Q: What is the target, and where is its site?

A: It is a DUF3788 domain-containing protein from Bacillota, possibly just one domain of it. The site spans strands, lysine-bearing and aromatic loops, and a little helix.

Q: The target sequence is MENIKREELEKLVEIDKVNTFYNIVNEITKLYDMEQVWNNGGKKWTYEYKFRKSGKTLCAFYFKDNTLGFMIIFGKDERSKLEEIRNELSSDVLETYDNAQTYHDGKWVMFDITDNSILEDLKKLLLIKRKPNRK

The starting nanobody is QVQLVESGGGLVQAGGSLRLSCAASGILSSIYDMGWYRQAPGKERELVAGIYTSDGKQYYADSVKGRFTISRDNAKNTVYLQMNSLKPEDTAVYYCAAIEAGPVRDAYWGQGTQVTVSS

Backbone model:
């Protein structure tokens, strides 16, 4: 899928959410040198914006009407690592994490993004999945 | 829409066996796999076993491997869970799930059937 322009995103979500999306993408890009790809969002979403390297996904953003989501999938070892840092994470992040269903291929955790308030926690979660590779 | 109806729960002594059934109906073309999950009081719902709709490959939680067997009757759109060597720790509400294909994991759930294993 070709790059989705800002004005297309602004048709779906408020400008403040579009600005938050770009800020979080910029913060992740500072830490991770990865492929960043737009895809069709499937049946329930309009757009997907995925960070991946060597066929492995770090995280993805999802857009639909009035909604910006941020998805991380936690495997068994990653869930164990999260338990080691549980006391470093905010109660809102933990509530979202604890309420997410674990399937055989991982715990699929979708965060509803309204502002930058959980950005530092998101960075801690990404570190569980992969060490930063950008120097 | 997918509807799931579980049956076969009940009370059983430790070491005993029980067979759960899950009959699926509705529009099943988008279902990637079907499985069983369980939830004990105060705990999150956890995977027990599952089976892919495409090739019939099975997967199991470590806690039930060797004791539980999942199977499918394609003609009846029914999935079975044979539970052998039951332990008090297996006591839970057992839910059938049908997992929808797509970029985001989502599921249809049954109403649940109680399994109680007494010592």
């Amino acid at each position: 899928m070709e790059n989705i322009k800002r004005e297309e995103l602004e048709k779906l979500v408020e400008i403040d959410k579009v600005n938050t999306f770009y800020n979080i993408v910029n913060e992740i890009t500072k830490l991770y040198d990865m492929e960043q790809v737009w895809n069709n969002g499937g049946k329930k979403w309009t757009y997907e914006y995925k960070f991946r390297k060597s066929g492995k996904t770090l995280c993805a953003f999802y857009f639909k009407d009035n909604t910006l989501g941020f998805m991380i999938i936690f495997g068994k070892d990653e869930r164990s690592k999260l338990e080691e840092i549980r006391n470093e994470l905010s109660s809102d992040v933990l509530e979202t994490y604890d309420n997410a269903q674990t399937y055989h291929d991982g715990k699929w955790v979708m965060f509803d993004i309204t502002d930058n308030s959980i950005l530092e926690d998101l960075k801690k979660l990404l570190l569980i999945k992969r060490k930063p590779n950008r120097k | 829409q997918v509807q799931l109806v579980e049956s076969g729960g009940g009370l059983v002594q430790a070491g005993g066996s029980l067979r759960l059934s899950c009959a699926a109906s509705g529009i099943l073309s988008s279902i990637y796999d079907m499985g069983w999950y369980r939830q004990a009081p105060g705990k999150e719902r956890e995977l027990v076993a599952g089976i892919y709709t495409s090739d019939g490959k099975q997967y199991y939680a470590d806690s039930v491997k060797g004791r539980f067997t999942i199977s499918r009757d394609n003609a009846k759109n029914t999935v079975y869970l044979q539970m052998n060597s039951l332990k008090p720790e297996d006591t839970a509400v057992y839910y059938c799930a049908a997992i929808e294909a797509g970029p985001v994991r989502d599921a249809y759930w049954g109403q649940g059937t109680q399994v109680t294993v007494s010592s």

How should I read the answers?

A: Structures and binding outcomes alike are predictions, with no experimental affinity data behind them. Numbering is sequential along each chain. Each round mutates the incumbent, the best design so far.

Q: What happens with glutamine in place of the binder's Tyr59, in CDR2?

A: It is a poorer predicted binder. Glutamine still touches target His104 and adds a hydrogen bond, but the binder's framework Glu44 loses its salt bridge to target Lys107. New polar contacts apparently do not make up for that and the missing ring.

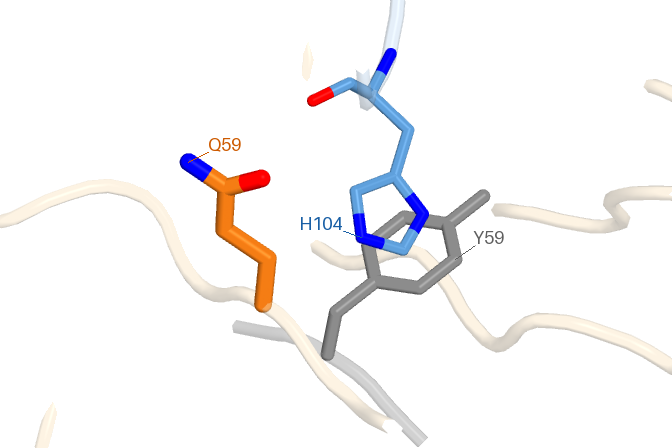
Glutamine in place of Tyr59 near target His104, with the old side chain gray, the new one orange and target residues blue. These views use one predicted model apiece and draw its polar contacts as dashes; only those that persist from model to model count as bonds in the text.

Q: And tryptophan in place of Ile99, in CDR3?

A: That is predicted to destabilize the complex greatly. Isoleucine rests against target Tyr103, whereas the variant has no reliable placement. The double ring may be too bulky here.

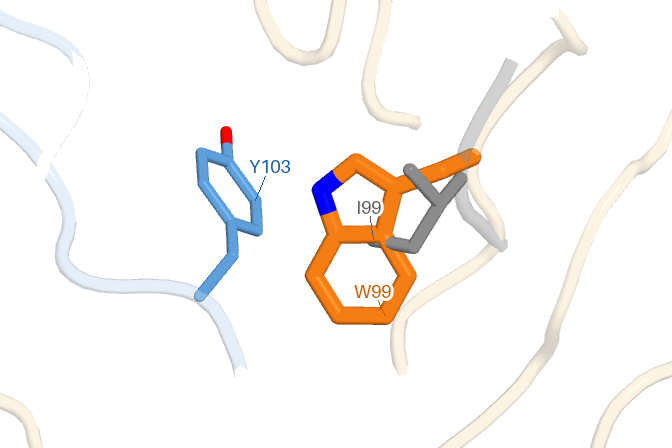
Tryptophan in place of Ile99, overlaid on the earlier pose near target Tyr103.

Q: What about arginine in place of Tyr59, with methionine in place of Glu100 and isoleucine in place of Arg105 in CDR3?

A: This is a much poorer predicted binder, and its position is uncertain. Binder Glu100 normally pairs with target Lys43, while binder Arg105 pairs with target Asp105 and lies against target Tyr103 and Trp108. Neutral replacements cannot form those salt bridges, though no single mutation can be blamed.

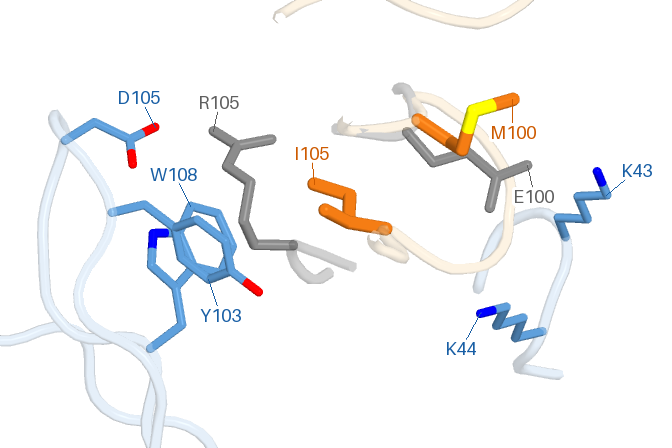
Isoleucine in place of Arg105 and methionine in place of Glu100, overlaid on the earlier pose near target Lys43 and Asp105.

Q: Suppose we put asparagine in place of Tyr59, aspartate in place of Glu100 and serine in place of Arg105?

A: The prediction is strong destabilization, again without a dependable pose. Aspartate keeps the charge but shortens its reach, and serine is probably too small for the target aromatics that arginine covers. Their separate effects are unknown.

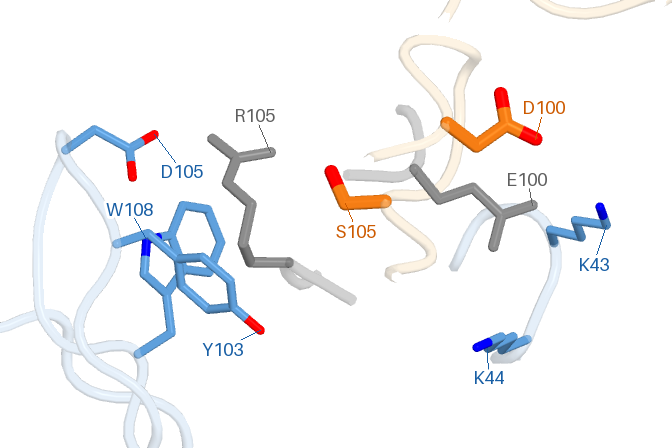
Serine in place of Arg105 and aspartate in place of Glu100, overlaid on the earlier pose near target Lys43 and Asp105.

Q: How about leucine in place of Pro103 and tyrosine in place of Val104, both in CDR3?

A: Predicted binding is essentially unchanged, so the incumbent stays. Proline touches target Gly42; leucine reaches target Gly41, Glu48 and Tyr62. Valine nestles among target Trp45, Tyr62, Met71 and Met110; tyrosine leaves the methionines and hydrogen-bonds to the target's Lys44 backbone. Gains and losses seem to cancel.

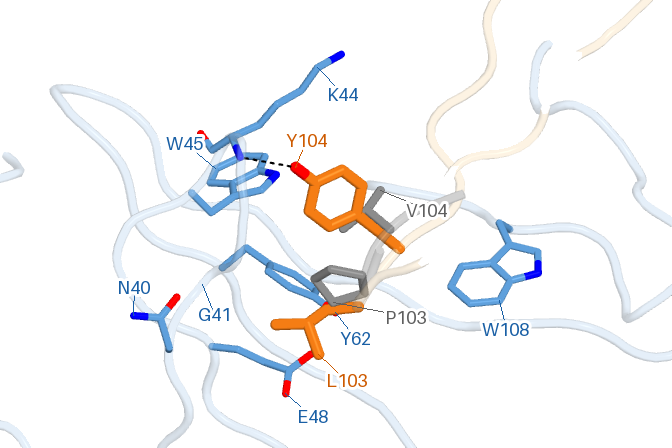
Leucine in place of Pro103 and tyrosine in place of Val104, near target Lys44, Trp45, Glu48 and Tyr62.

Q: What follows from leucine in place of CDR2's Tyr52, isoleucine in place of Val104 and tryptophan in place of Arg105?

A: The combination is a poorer predicted binder. Isoleucine keeps valine's partners, but leucine gives up tyrosine's hydrogen bond and packing with target His104. Tryptophan retains target Trp108 while losing target Tyr103 and Asp105. Either loss could matter.

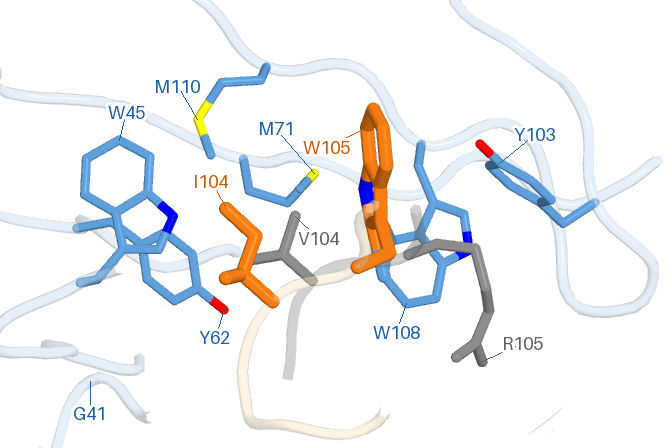
Isoleucine in place of Val104 and tryptophan in place of Arg105, near target Trp45, Tyr62, Tyr103 and Trp108.

Q: And valine in place of Tyr59 with serine in place of Glu100?

A: They are predicted to destabilize the complex. Valine only grazes target His104, and serine abandons target Lys43. The nanobody shifts, losing its bridge to target Lys107 and some CDR3 packing, perhaps because both replacements are too short.

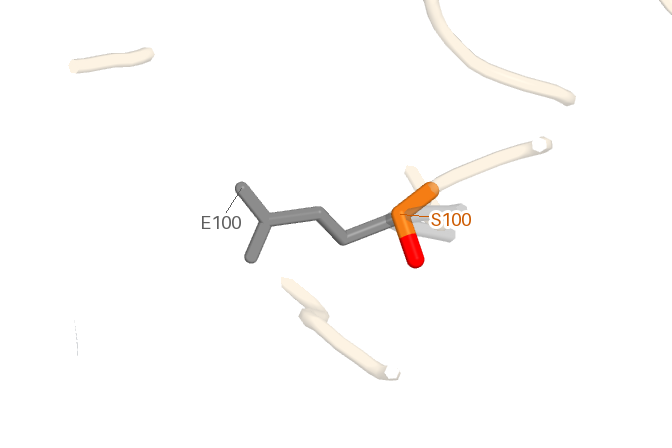
Serine in place of Glu100, with the old binder overlaid on the new pose and no target residue close enough to draw.

Q: What does arginine in place of Tyr59 do alone?

A: It gives a far poorer predicted binder, with no trustworthy pose. A flexible cation seems a bad substitute for the ring against target His104. This mutation could by itself account for the third round's result.

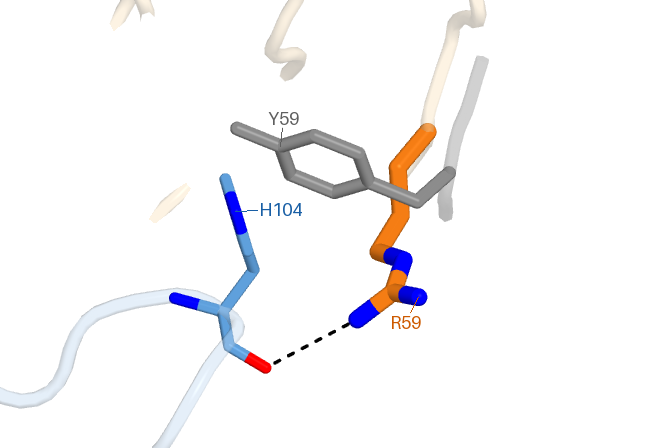
Arginine in place of Tyr59, near target His104.

Q: And phenylalanine in place of Val104?

A: Predicted stability falls sharply, and the nanobody finds no clear placement. A rigid ring may not fit valine's hydrophobic pocket. The tyrosine tolerated earlier had a hydroxyl and a neighboring leucine, so size alone cannot explain this.

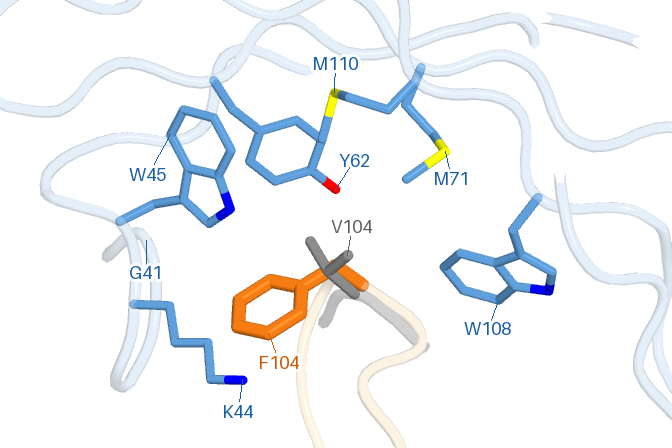
Phenylalanine in place of Val104, near target Trp45, Tyr62, Met71 and Met110.

Q: What about aspartate in place of Ser30, in CDR1?

A: It is a better predicted binder and becomes the incumbent. Serine has no lasting contact, whereas aspartate lies against target Lys43 and forms a salt bridge. Binder Glu100 loses its own bridge to that lysine, suggesting that CDR1 offers the acid a more favorable position.

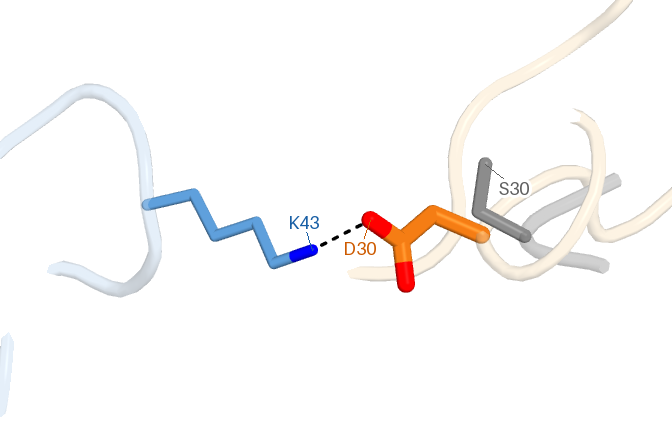
Aspartate in place of Ser30, near target Lys43.

Q: How do phenylalanine in place of Tyr52 and glutamate in place of CDR3's Gly102 fare?

A: Together they are predicted to stabilize the complex, and both carry forward. Phenylalanine stays against target His104 without the hydrogen bond. Where glycine has no steady partner, glutamate lies along target Lys43 and hydrogen-bonds to its backbone, although binder Pro103 loses target Tyr62. The glutamate is a plausible source of the gain, but is not tested alone.

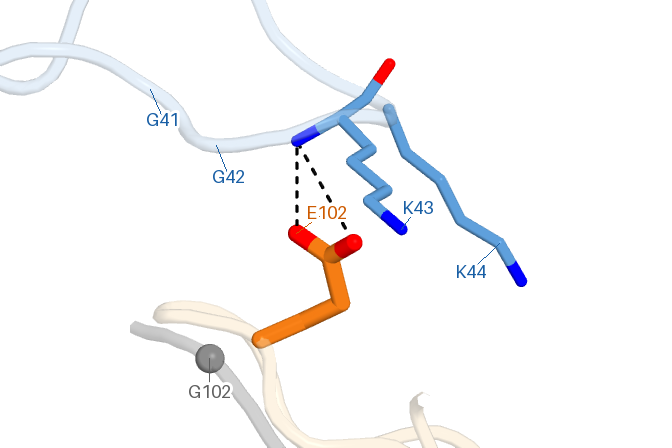
Glutamate in place of Gly102, near target Gly42, Lys43 and Lys44.

Q: And leucine in place of Phe52?

A: The result is a poorer predicted binder. Leucine scarcely reaches target His104, and a new hydrogen bond from binder Asp33 to that histidine does not compensate. A flat ring appears to matter more than hydrophobicity alone.

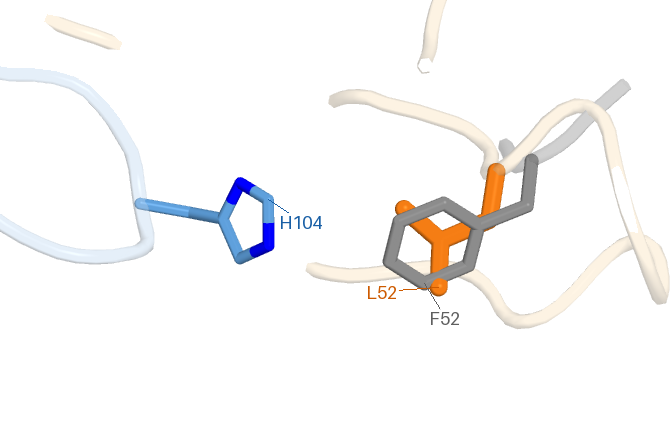
Leucine in place of Phe52, near target His104.

Q: Within CDR3, what about leucine in place of Ile99, arginine in place of Ala101 and leucine in place of Asp106?

A: This is a much better predicted binder and the new incumbent. Binder Leu99 keeps the contact with target Tyr103, which framework Tyr37 now joins. Arginine, like alanine, has no steady partner. Binder Leu106 trades a salt bridge for packing on target Lys44, whose long carbon stem can suit a hydrophobic neighbor. Binder Tyr32 gains a hydrogen bond to target His104, and binder Glu100 moves from target Lys44 to Lys43. The credit cannot be divided among the mutations.

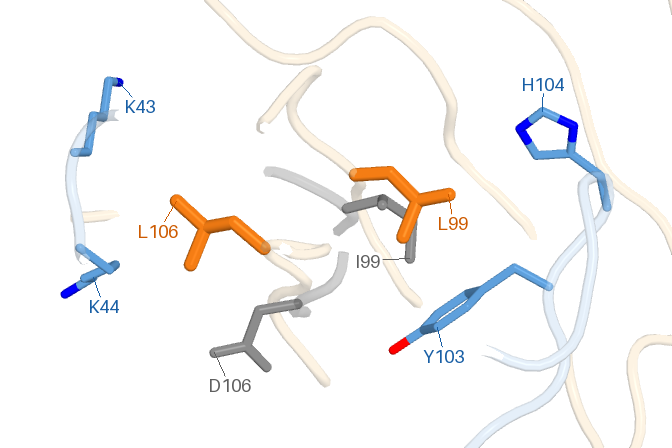
Leucine in place of both Asp106 and Ile99, near target Lys44 and Tyr103.

Q: What comes of phenylalanine in place of Pro103?

A: It is predicted to destabilize the complex severely. In the incumbent, proline touches target Gly41, Gly42 and Tyr62, with a backbone hydrogen bond to the tyrosine. Phenylalanine keeps all this and adds target Asn40 and Glu48, so the contacts do not explain the result.

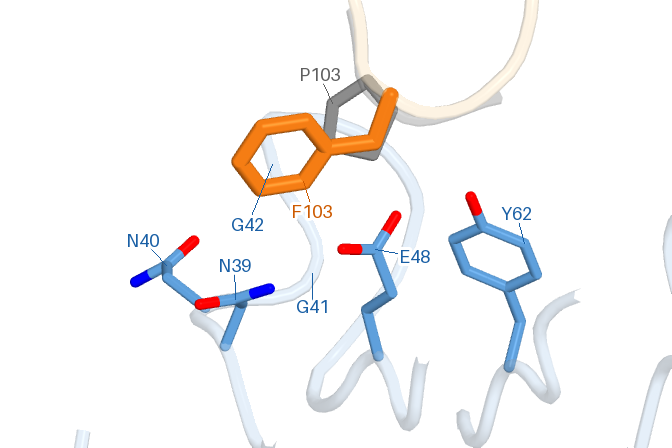
Phenylalanine in place of Pro103, near target Asn40, Gly41, Gly42, Glu48 and Tyr62.

Q: And methionine in place of Val104?

A: That makes a far poorer predicted binder. Methionine keeps target Trp45, Tyr62 and Met110 and regains Met71, but binder Pro103 loses packing on target Tyr62, as does binder Tyr32 on target His104. The flexible chain may unsettle its surroundings, though the size of the drop is hard to explain.

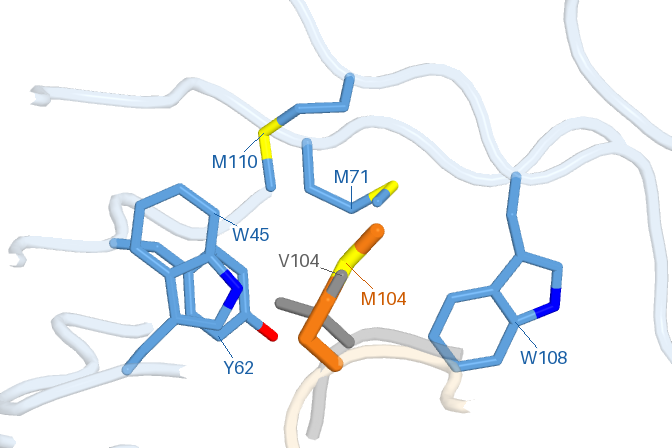
Methionine in place of Val104, near target Trp45, Tyr62, Met71 and Met110.

Q: What about glycine in place of CDR1's Asp33, serine in place of Pro103 and lysine in place of Arg105?

A: These are predicted to destabilize the complex heavily. Glycine, like aspartate, only brushes target His104. Serine exchanges proline's contacts for a hydrogen bond to the target's Asn40 backbone. Lysine keeps target Asp105 and Trp108 but swaps Tyr103 for Ile73. The pose shifts, separating binder Asp30 from target Lys43 and binder Tyr32 from target His104, so preserving the positive charge seems insufficient.

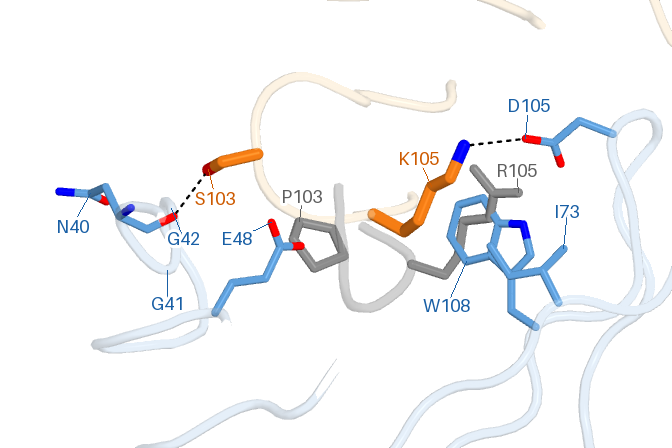
Serine in place of Pro103 and lysine in place of Arg105 near target Asn40, Asp105 and Trp108, with the old binder overlaid on the new pose.

Q: Which design is best overall?

A: The thirteenth round's, a far better predicted binder than the start, with a confidently modelled interface. It carries Asp30, Phe52, Leu99, Arg101, Glu102 and Leu106.

Its sequence is QVQLVESGGGLVQAGGSLRLSCAASGILSDIYDMGWYRQAPGKERELVAGIFTSDGKQYYADSVKGRFTISRDNAKNTVYLQMNSLKPEDTAVYYCAALEREPVRLAYWGQGTQVTVSS

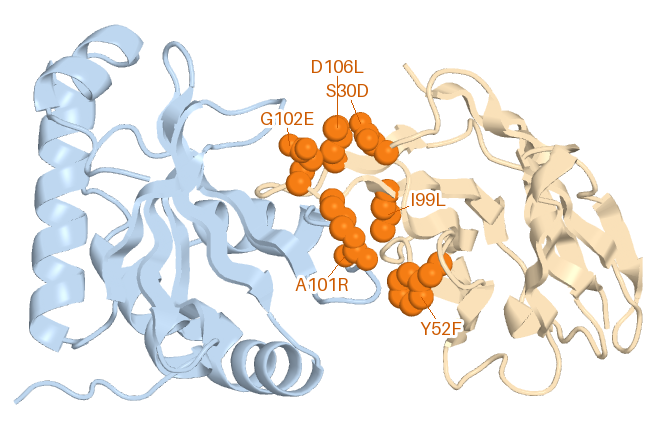
The final complex, with the target pale blue, the binder pale orange and side chains that differ from the start as orange spheres.

Q: What does this target want from a binder?

A: The predictions favor aromatic rings around target His104, from binder Tyr32, Phe52 and Tyr59, and acids near target Lys43, from binder Asp30, Glu100 and Glu102. In CDR3 they favor Pro103 against the target's glycines, compact Val104 in the hydrophobic pocket, and Arg105 spanning target Tyr103, Trp108 and Asp105. Binder Leu99 and Leu106 supply aliphatic packing on target Tyr103 and Lys44. The framework contributes too: binder Tyr37, Arg45 and Trp109 meet target Gln101, and binder Glu44 pairs with target Lys107.

They disfavor removing the rings at binder positions 52 and 59, tryptophan at 99, phenylalanine at 103, and phenylalanine or methionine at 104. Replacing binder Arg105 also looks risky, although it is only changed alongside other residues. Extra contacts alone do not ensure a better predicted binder.